A tryptophan lay at the centre of the site on the target, a bacterial protein containing the ClpS adaptor core domain. The helix carrying it offered a binder both greasy surface and acidic side chains. All structures and binding outcomes described here were computed, not measured.

Target sequence: MSQTTLEPQIQDTDTGGSRWMVVIFNNDHNSADEVVNVIMEATACDIQEAYIEMWEAHTFGKASVHFAGHDECESVAAIISQIGVKTEVSLEWPE

Starting minibinder, 65 residues: QSRRERDARLLRRINAQAEAGFPPAFQRTLRRVLREKPGYPPGVKVREVSVEVFAEVVREYMREQ

Predicted starting complex, target first:
Amino acid sequence: MSQTTLEPQIQDTDTGGSRWMVVIFNNDHNSADEVVNVIMEATACDIQEAYIEMWEAHTFGKASVHFAGHDECESVAAIISQIGVKTEVSLEWPE
Amino acid sequence: QSRRERDARLLRRINAQAEAGFPPAFQRTLRRVLREKPGYPPGVKVREVSVEVFAEVVREYMREQ
Repeated sequence: MSQTTLEPQIQDTDTGGSRWMVVIFNNDHNSADEVVNVIMEATACDIQEAYIEMWEAHTFGKASVHFAGHDECESVAAIISQIGVKTEVSLEWPE
Repeated sequence: QSRRERDARLLRRINAQAEAGFPPAFQRTLRRVLREKPGYPPGVKVREVSVEVFAEVVREYMREQ
């Protein structure tokens, strides 16, 4: 069976916890380098993480790239969308 | 977030990707890169590969595309 279930964070939820995520989707018009660079710019992650997230979107269709509060996720999604990558801001898990 | 926590998070992600199935061309690149690394005997499982080495495999694979 393929893995379709997100693993929720079951840590302390008072600080550092986040309920929102940014998902990016694969496309055929951005290069791998473009996607890696915009992920790093938008999320401030290191290059190794950005490659892994880009690879996941490339291979499996989509990837979660950021977990934060709603407004931060909207800001991240806006940056990534600037180069034409489809994004979605959604709750990390259903209520 | 500490480097150990970041590595643990990324390794869980990589293992989930492995269970979904890597493309055959990616598996060939993975084996080639690991063969050249000390500490990775034949038959090593993906969960035993460091984040750094896995990212290198991804980068090499994408360069080959």

In the starting model, the binder's F22, F26, F54, V58 and Y61 gathered around that tryptophan, W55. Along the binder's first helix, R6, R9 and R13 formed salt bridges with the target's D46, E49 and E56, respectively. Each round mutated the current lead, the best design so far, and was judged against it.

## Round 1: R9→Y

The mutation R9→Y, in the first helix, was predicted to impair binding severely. The salt bridge to the target's E49 gave way to packing against target F67, and the binder's R6 lost its hydrogen bond to target Q48. A neutral ring apparently could not replace the charge pair.

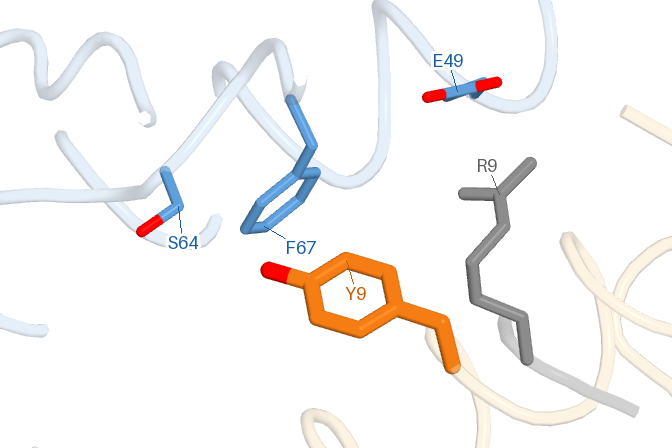
R9→Y near target E49, S64 and F67, with the old side chain gray, the new one orange and target residues blue. Dashes in these pictures mark polar contacts in a single prediction; the text follows the consensus of the predictions, so the two can differ.

## Round 2: R13→N

One turn along, R13→N left predicted binding about the same and was not kept. The short asparagine only grazed target E56, giving up the salt bridge there and a hydrogen bond to the backbone of target S64. New bridges from binder R6 and R9 to target E49 and E53 may have compensated.

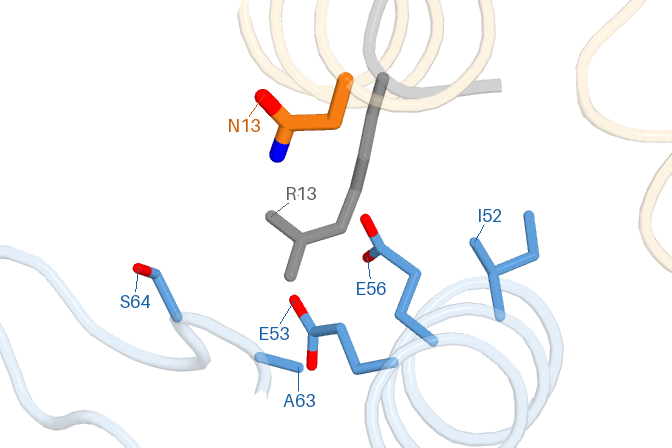
R13→N beside target E53, E56 and S64.

## Round 3: R9→F

R9→F was predicted to impair binding sharply. Like tyrosine, phenylalanine traded the bridge with target E49 for contact with target F67. No other contact changed this time, which pointed more directly to the value of the positive charge.

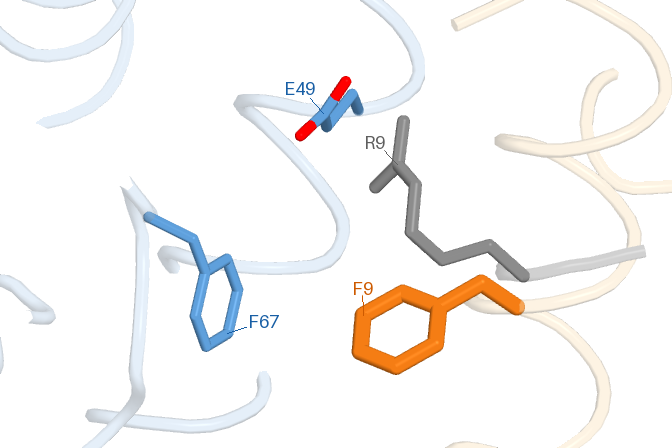
R9→F with target E49 and F67.

## Round 4: Q17→R

With Q17→R, in the first helix, binding was predicted to improve. Arginine still lay against target E56 and F60, but turned glutamine's hydrogen bond with E56 into a salt bridge. A long side chain with a charged tip probably suited this meeting of an acid and a ring. The variant became the current lead.

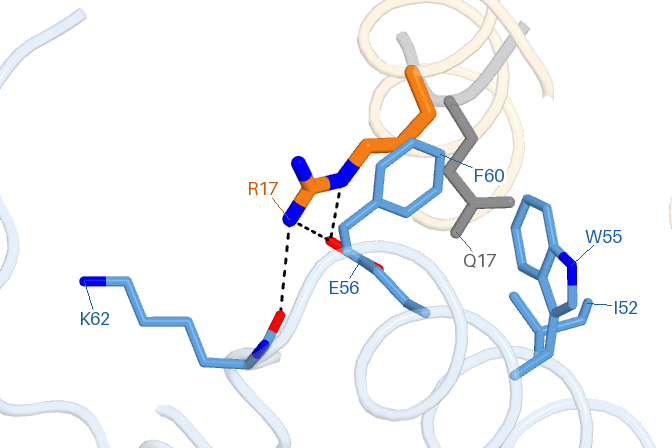
Q17→R among target W55, E56 and F60.

## Round 5: Y61→P

Y61→P, in the third helix, was predicted to impair binding greatly. Tyrosine had rested on target W55, whereas the variant could not be placed reliably on the target. Proline lacks the backbone hydrogen that a helix needs, so it may have distorted this segment as well as removing the ring.

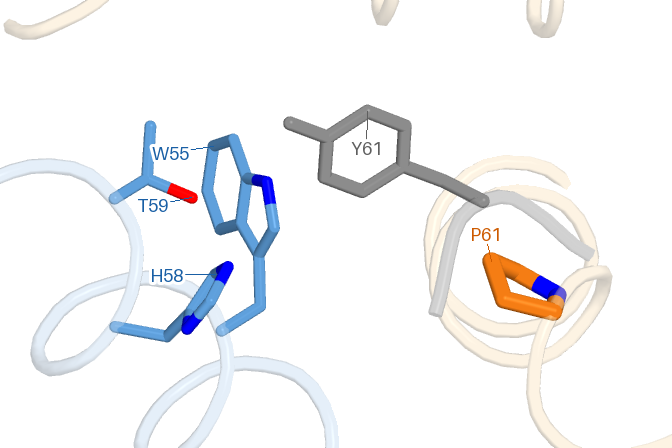
Y61→P, laid onto the earlier design's pose, near target W55, H58 and T59.

## Round 6: R59→N

The third-helix mutation R59→N was predicted to impair binding badly. Arginine had lain against target Y51, which asparagine scarcely reached. Across the interface, binder R6 lost target D46 and Q48, and binder R9 switched from target E49 to E92, suggesting that the long side chain had helped seat the whole binder.

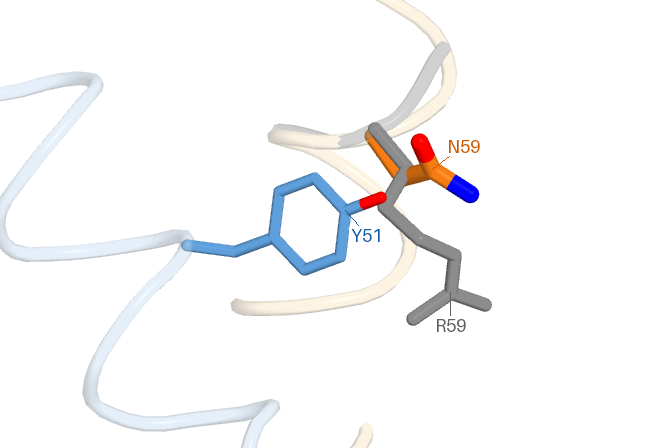
R59→N next to target Y51.

## Round 7: R6→K

R6→K was predicted to impair binding by a wide margin. Arginine had linked to target D46 and Q48, but lysine found no lasting partner, and binder R9 lost its bridge to target E49. Charge alone seemed insufficient, perhaps because arginine reaches farther and offers more hydrogen bonds.

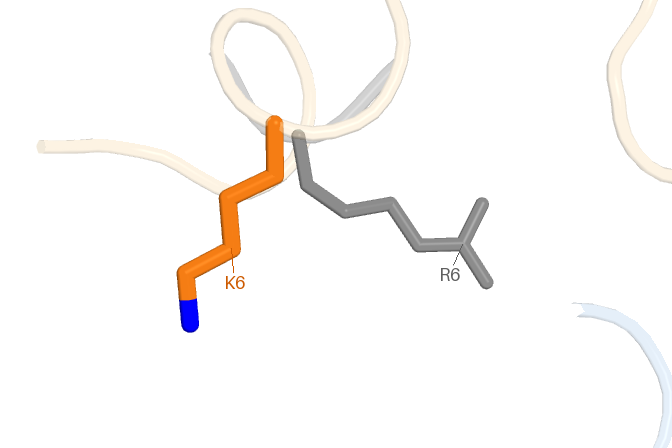
R6→K, with the old binder laid onto the new pose and no target residue near enough to draw.

## Round 8: R6→D, R13→K and Y61→F

Together, R6→D, R13→K and Y61→F were predicted to impair binding. Lysine preserved the links to target E56 and S64, and phenylalanine stayed on target W55, but aspartate lost target D46 and Q48. An acid facing an acidic patch was the likeliest cause, although no mutation was isolated.

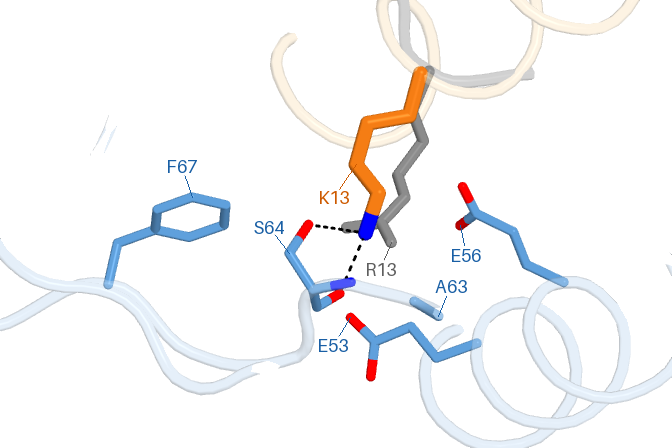
R13→K beside target E53, E56 and S64.

## Round 9: R6→Y

For R6→Y, the prediction was greatly impaired binding. Tyrosine left target D46 and Q48 for target E49, E53, V65 and F67. Meanwhile, E49 lost its bridge with binder R9 and lay close to the like charge of binder D7. The added packing apparently did not repay the disturbed charge pairing.

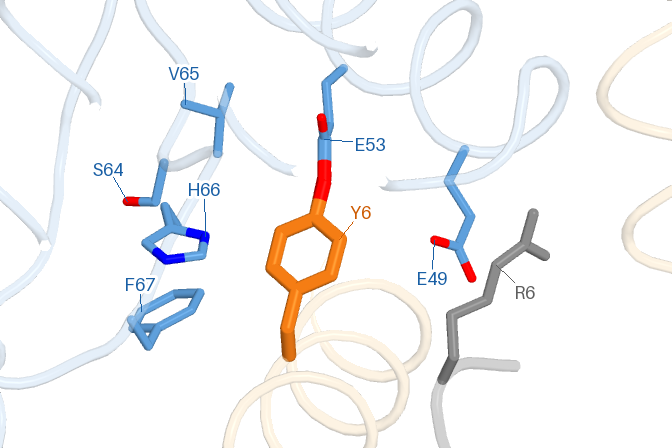
R6→Y near target E49, E53, V65 and F67, with the old binder laid onto the new pose.

## Round 10: A20→Q

A20→Q, at the end of the first helix, was predicted to improve binding. Alanine's contact with target F60 had lapsed in round 4, and the longer glutamine reached that ring again, plausibly extending the edge of the interface. The mutation joined Q17→R in the current lead.

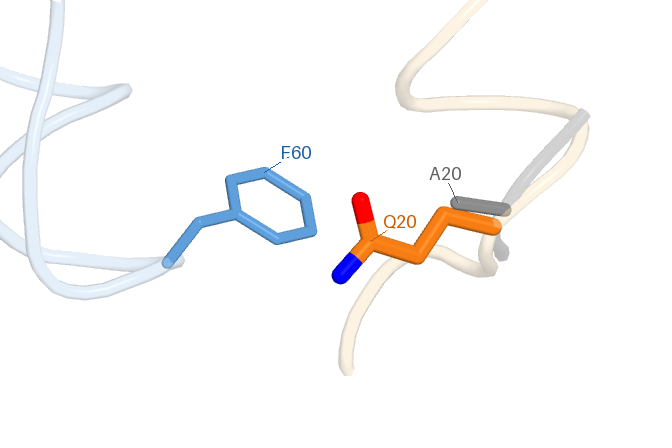
A20→Q with target F60.

## Round 11: D7→R

The charge reversal D7→R was predicted to impair binding. Aspartate had made no stable contact, while the new arginine bridged to target D46 and E49. However, binder R6 and R9 lost those same partners, so the extra charge seemed to displace existing pairs instead of adding to them.

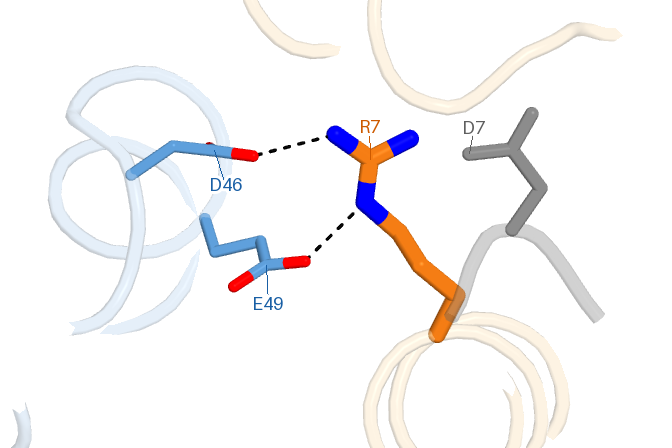
D7→R beside target D46 and E49.

## Round 12: L10→K, R13→K and E52→N

Combining L10→K, R13→K and E52→N was predicted to impair binding severely. Previously, binder L10 had touched target E49, binder R13 had held target E56 and S64, and binder E52 had brushed target Q48. No dependable arrangement emerged for the variant, so its contacts could not explain the loss.

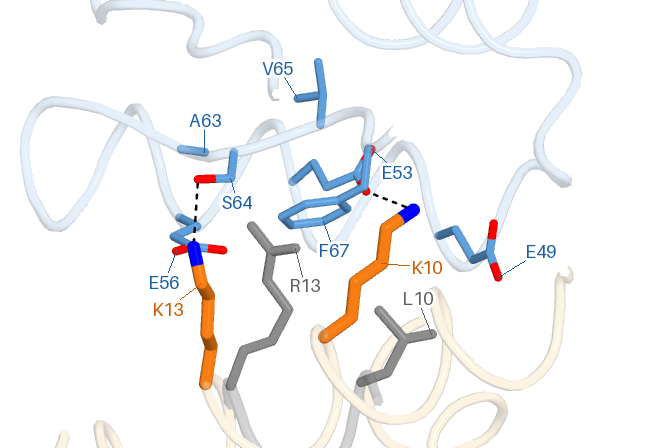
R13→K and L10→K near target E49, E53, E56 and S64.

## Round 13: L10→F, R17→H and Q20→F

L10→F, R17→H and Q20→F, all in the first helix, were predicted to impair binding strongly. Position 10 shifted from target E49 to I52, histidine reduced the bridge with target E56 to a hydrogen bond, and position 20 let go of target F60. Binder R9 also lost target E49, leaving several possible causes.

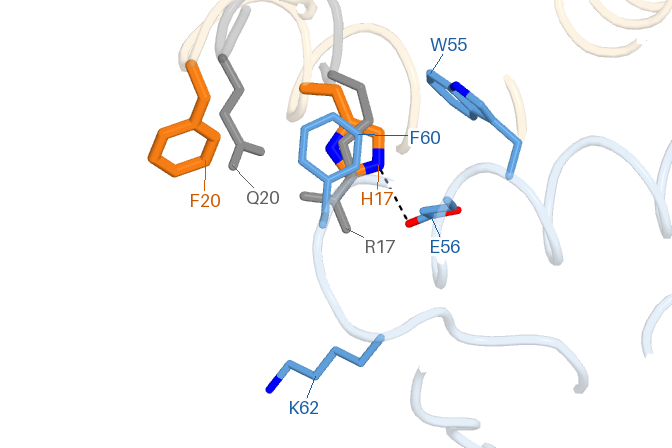
R17→H and Q20→F with target W55, E56 and F60.

## Round 14: L11→Q, V33→M and M62→F

Binding was predicted to improve with L11→Q, V33→M and M62→F, and all three entered the current lead. Positions 11 and 33 had no regular target partner before or after. In the third helix, methionine had touched target M54 and H58, and phenylalanine added target A32 and W55, though binder Y61 slipped off W55. A better fit of the ring in this largely hydrophobic patch was plausible, but was not tested alone.

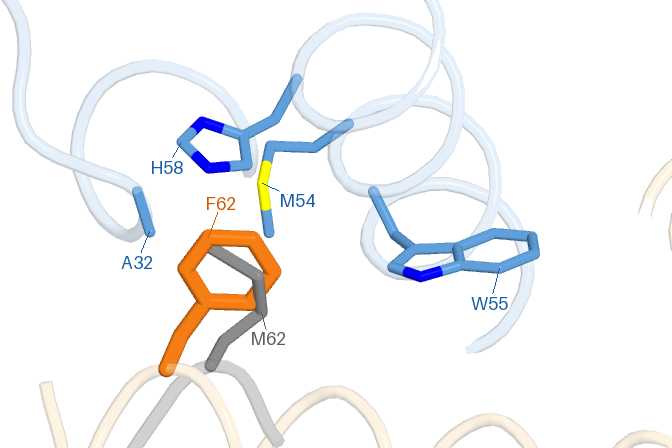
M62→F among target A32, M54, W55 and H58.

## Round 15: F62→W

F62→W was predicted to impair binding heavily. Tryptophan retained target A32, M54 and H58 but lost target W55. The patch seemed to have a limit of size or shape, accommodating a single ring more readily than a fused pair.

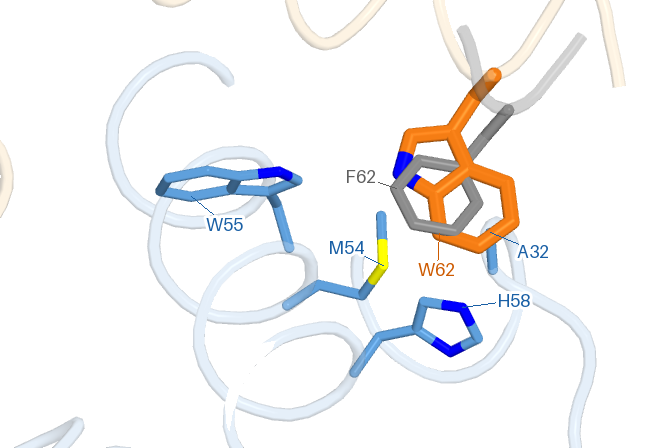
F62→W among target A32, M54, W55 and H58.

## Round 16: R13→I

R13→I made little difference to predicted binding, and the current lead stood. Isoleucine leaned on target E56 in place of bridges to target E53 and E56 and the bond to target S64, while binder R3 gained a bridge to target D46. As in round 2, a well-connected arginine appeared replaceable.

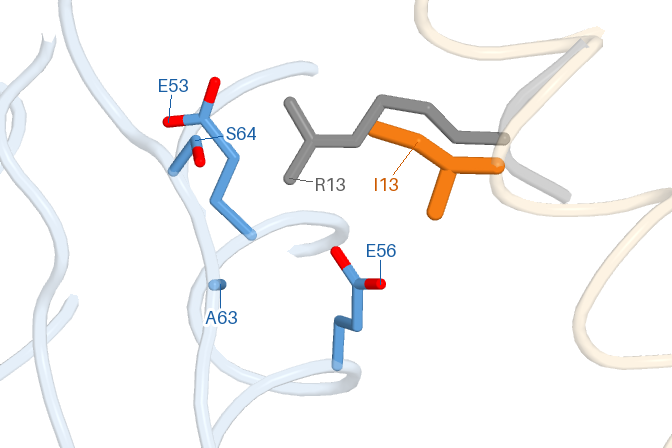
R13→I beside target E53, E56 and S64.

## Round 17: R13→G, R17→E and F26→Y

The set R13→G, R17→E and F26→Y was predicted to impair binding drastically. Both arginines had paired with target E56, and phenylalanine had met target W55, but the variant's placement was too uncertain to read. Glycine may have loosened the helix, and glutamate may have repelled E56.

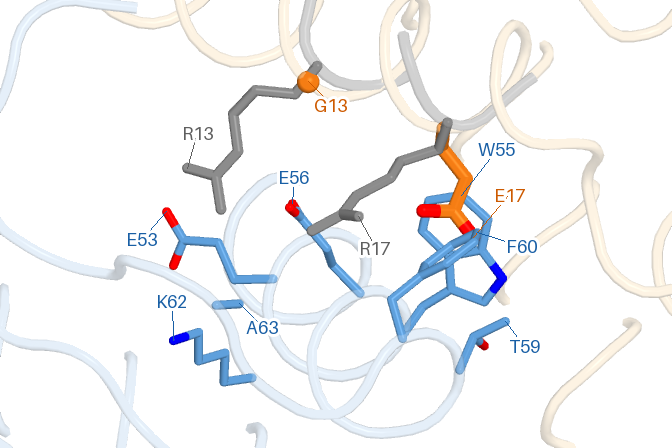
R17→E and R13→G, laid onto the earlier design's pose, near target E53, W55, E56 and F60.

## Round 18: F26→L

In the second helix, F26→L was predicted to impair binding. Both side chains sat against target W55, so the contacts alone gave no reason. Possibly the flat aromatic ring matched the tryptophan better than the smaller, branched leucine.

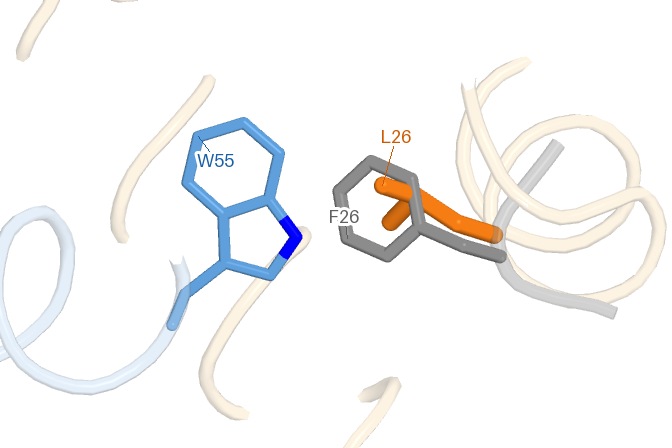
F26→L against target W55.

## Round 19: R17→W

R17→W was predicted to impair binding greatly. Tryptophan still covered target W55, E56 and F60 and added target I52, but could not form the salt bridge with E56. Binder R13, I14 and Q20 also lost target E53, I52 and F60, respectively, as though the bulky ring had crowded its neighbours.

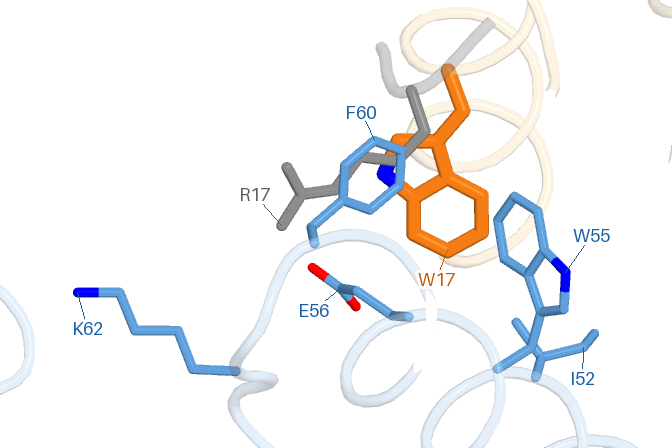
R17→W among target I52, W55, E56 and F60.

## The final design and its interface

The best design was the lead from round 14, carrying L11→Q, Q17→R, A20→Q, V33→M and M62→F. Together, these mutations were predicted to improve binding greatly over the start, with a confidently modelled interface.

Final sequence: QSRRERDARLQRRINARAEQGFPPAFQRTLRRMLREKPGYPPGVKVREVSVEVFAEVVREYFREQ

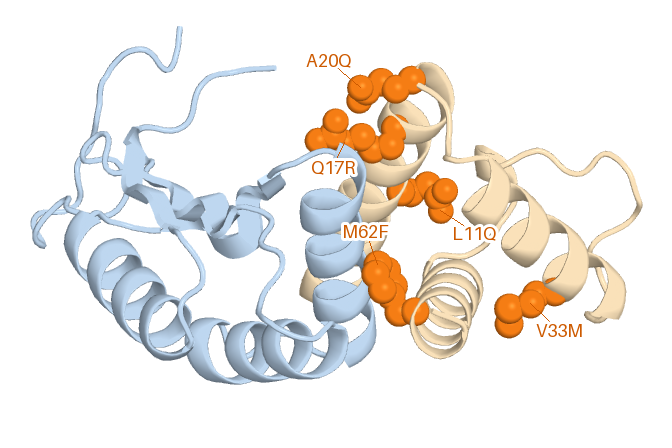
The final complex, with the target pale blue, the binder pale orange and side chains that differ from the start as orange spheres.

The predictions favored a first helix with arginines at 6, 9 and 17, facing target D46, E49 and E56, and a glutamine at 20 to reach target F60. Placement seemed to matter more than total charge: lysine at 6 and an extra arginine at 7 were disfavored, whereas position 13 tolerated asparagine or isoleucine.

Around target W55, they favored a hydrophobic cluster of binder F22, F26, F54, V58 and F62, with phenylalanine preferred to leucine at 26 and to tryptophan at 62. Binder L10 and I14 covered target I52, and the long arginine at 59 lay on target Y51. The changes to avoid, on these predictions, were aromatic rings in place of the key arginines, asparagine at 59 and proline at 61 within the third helix.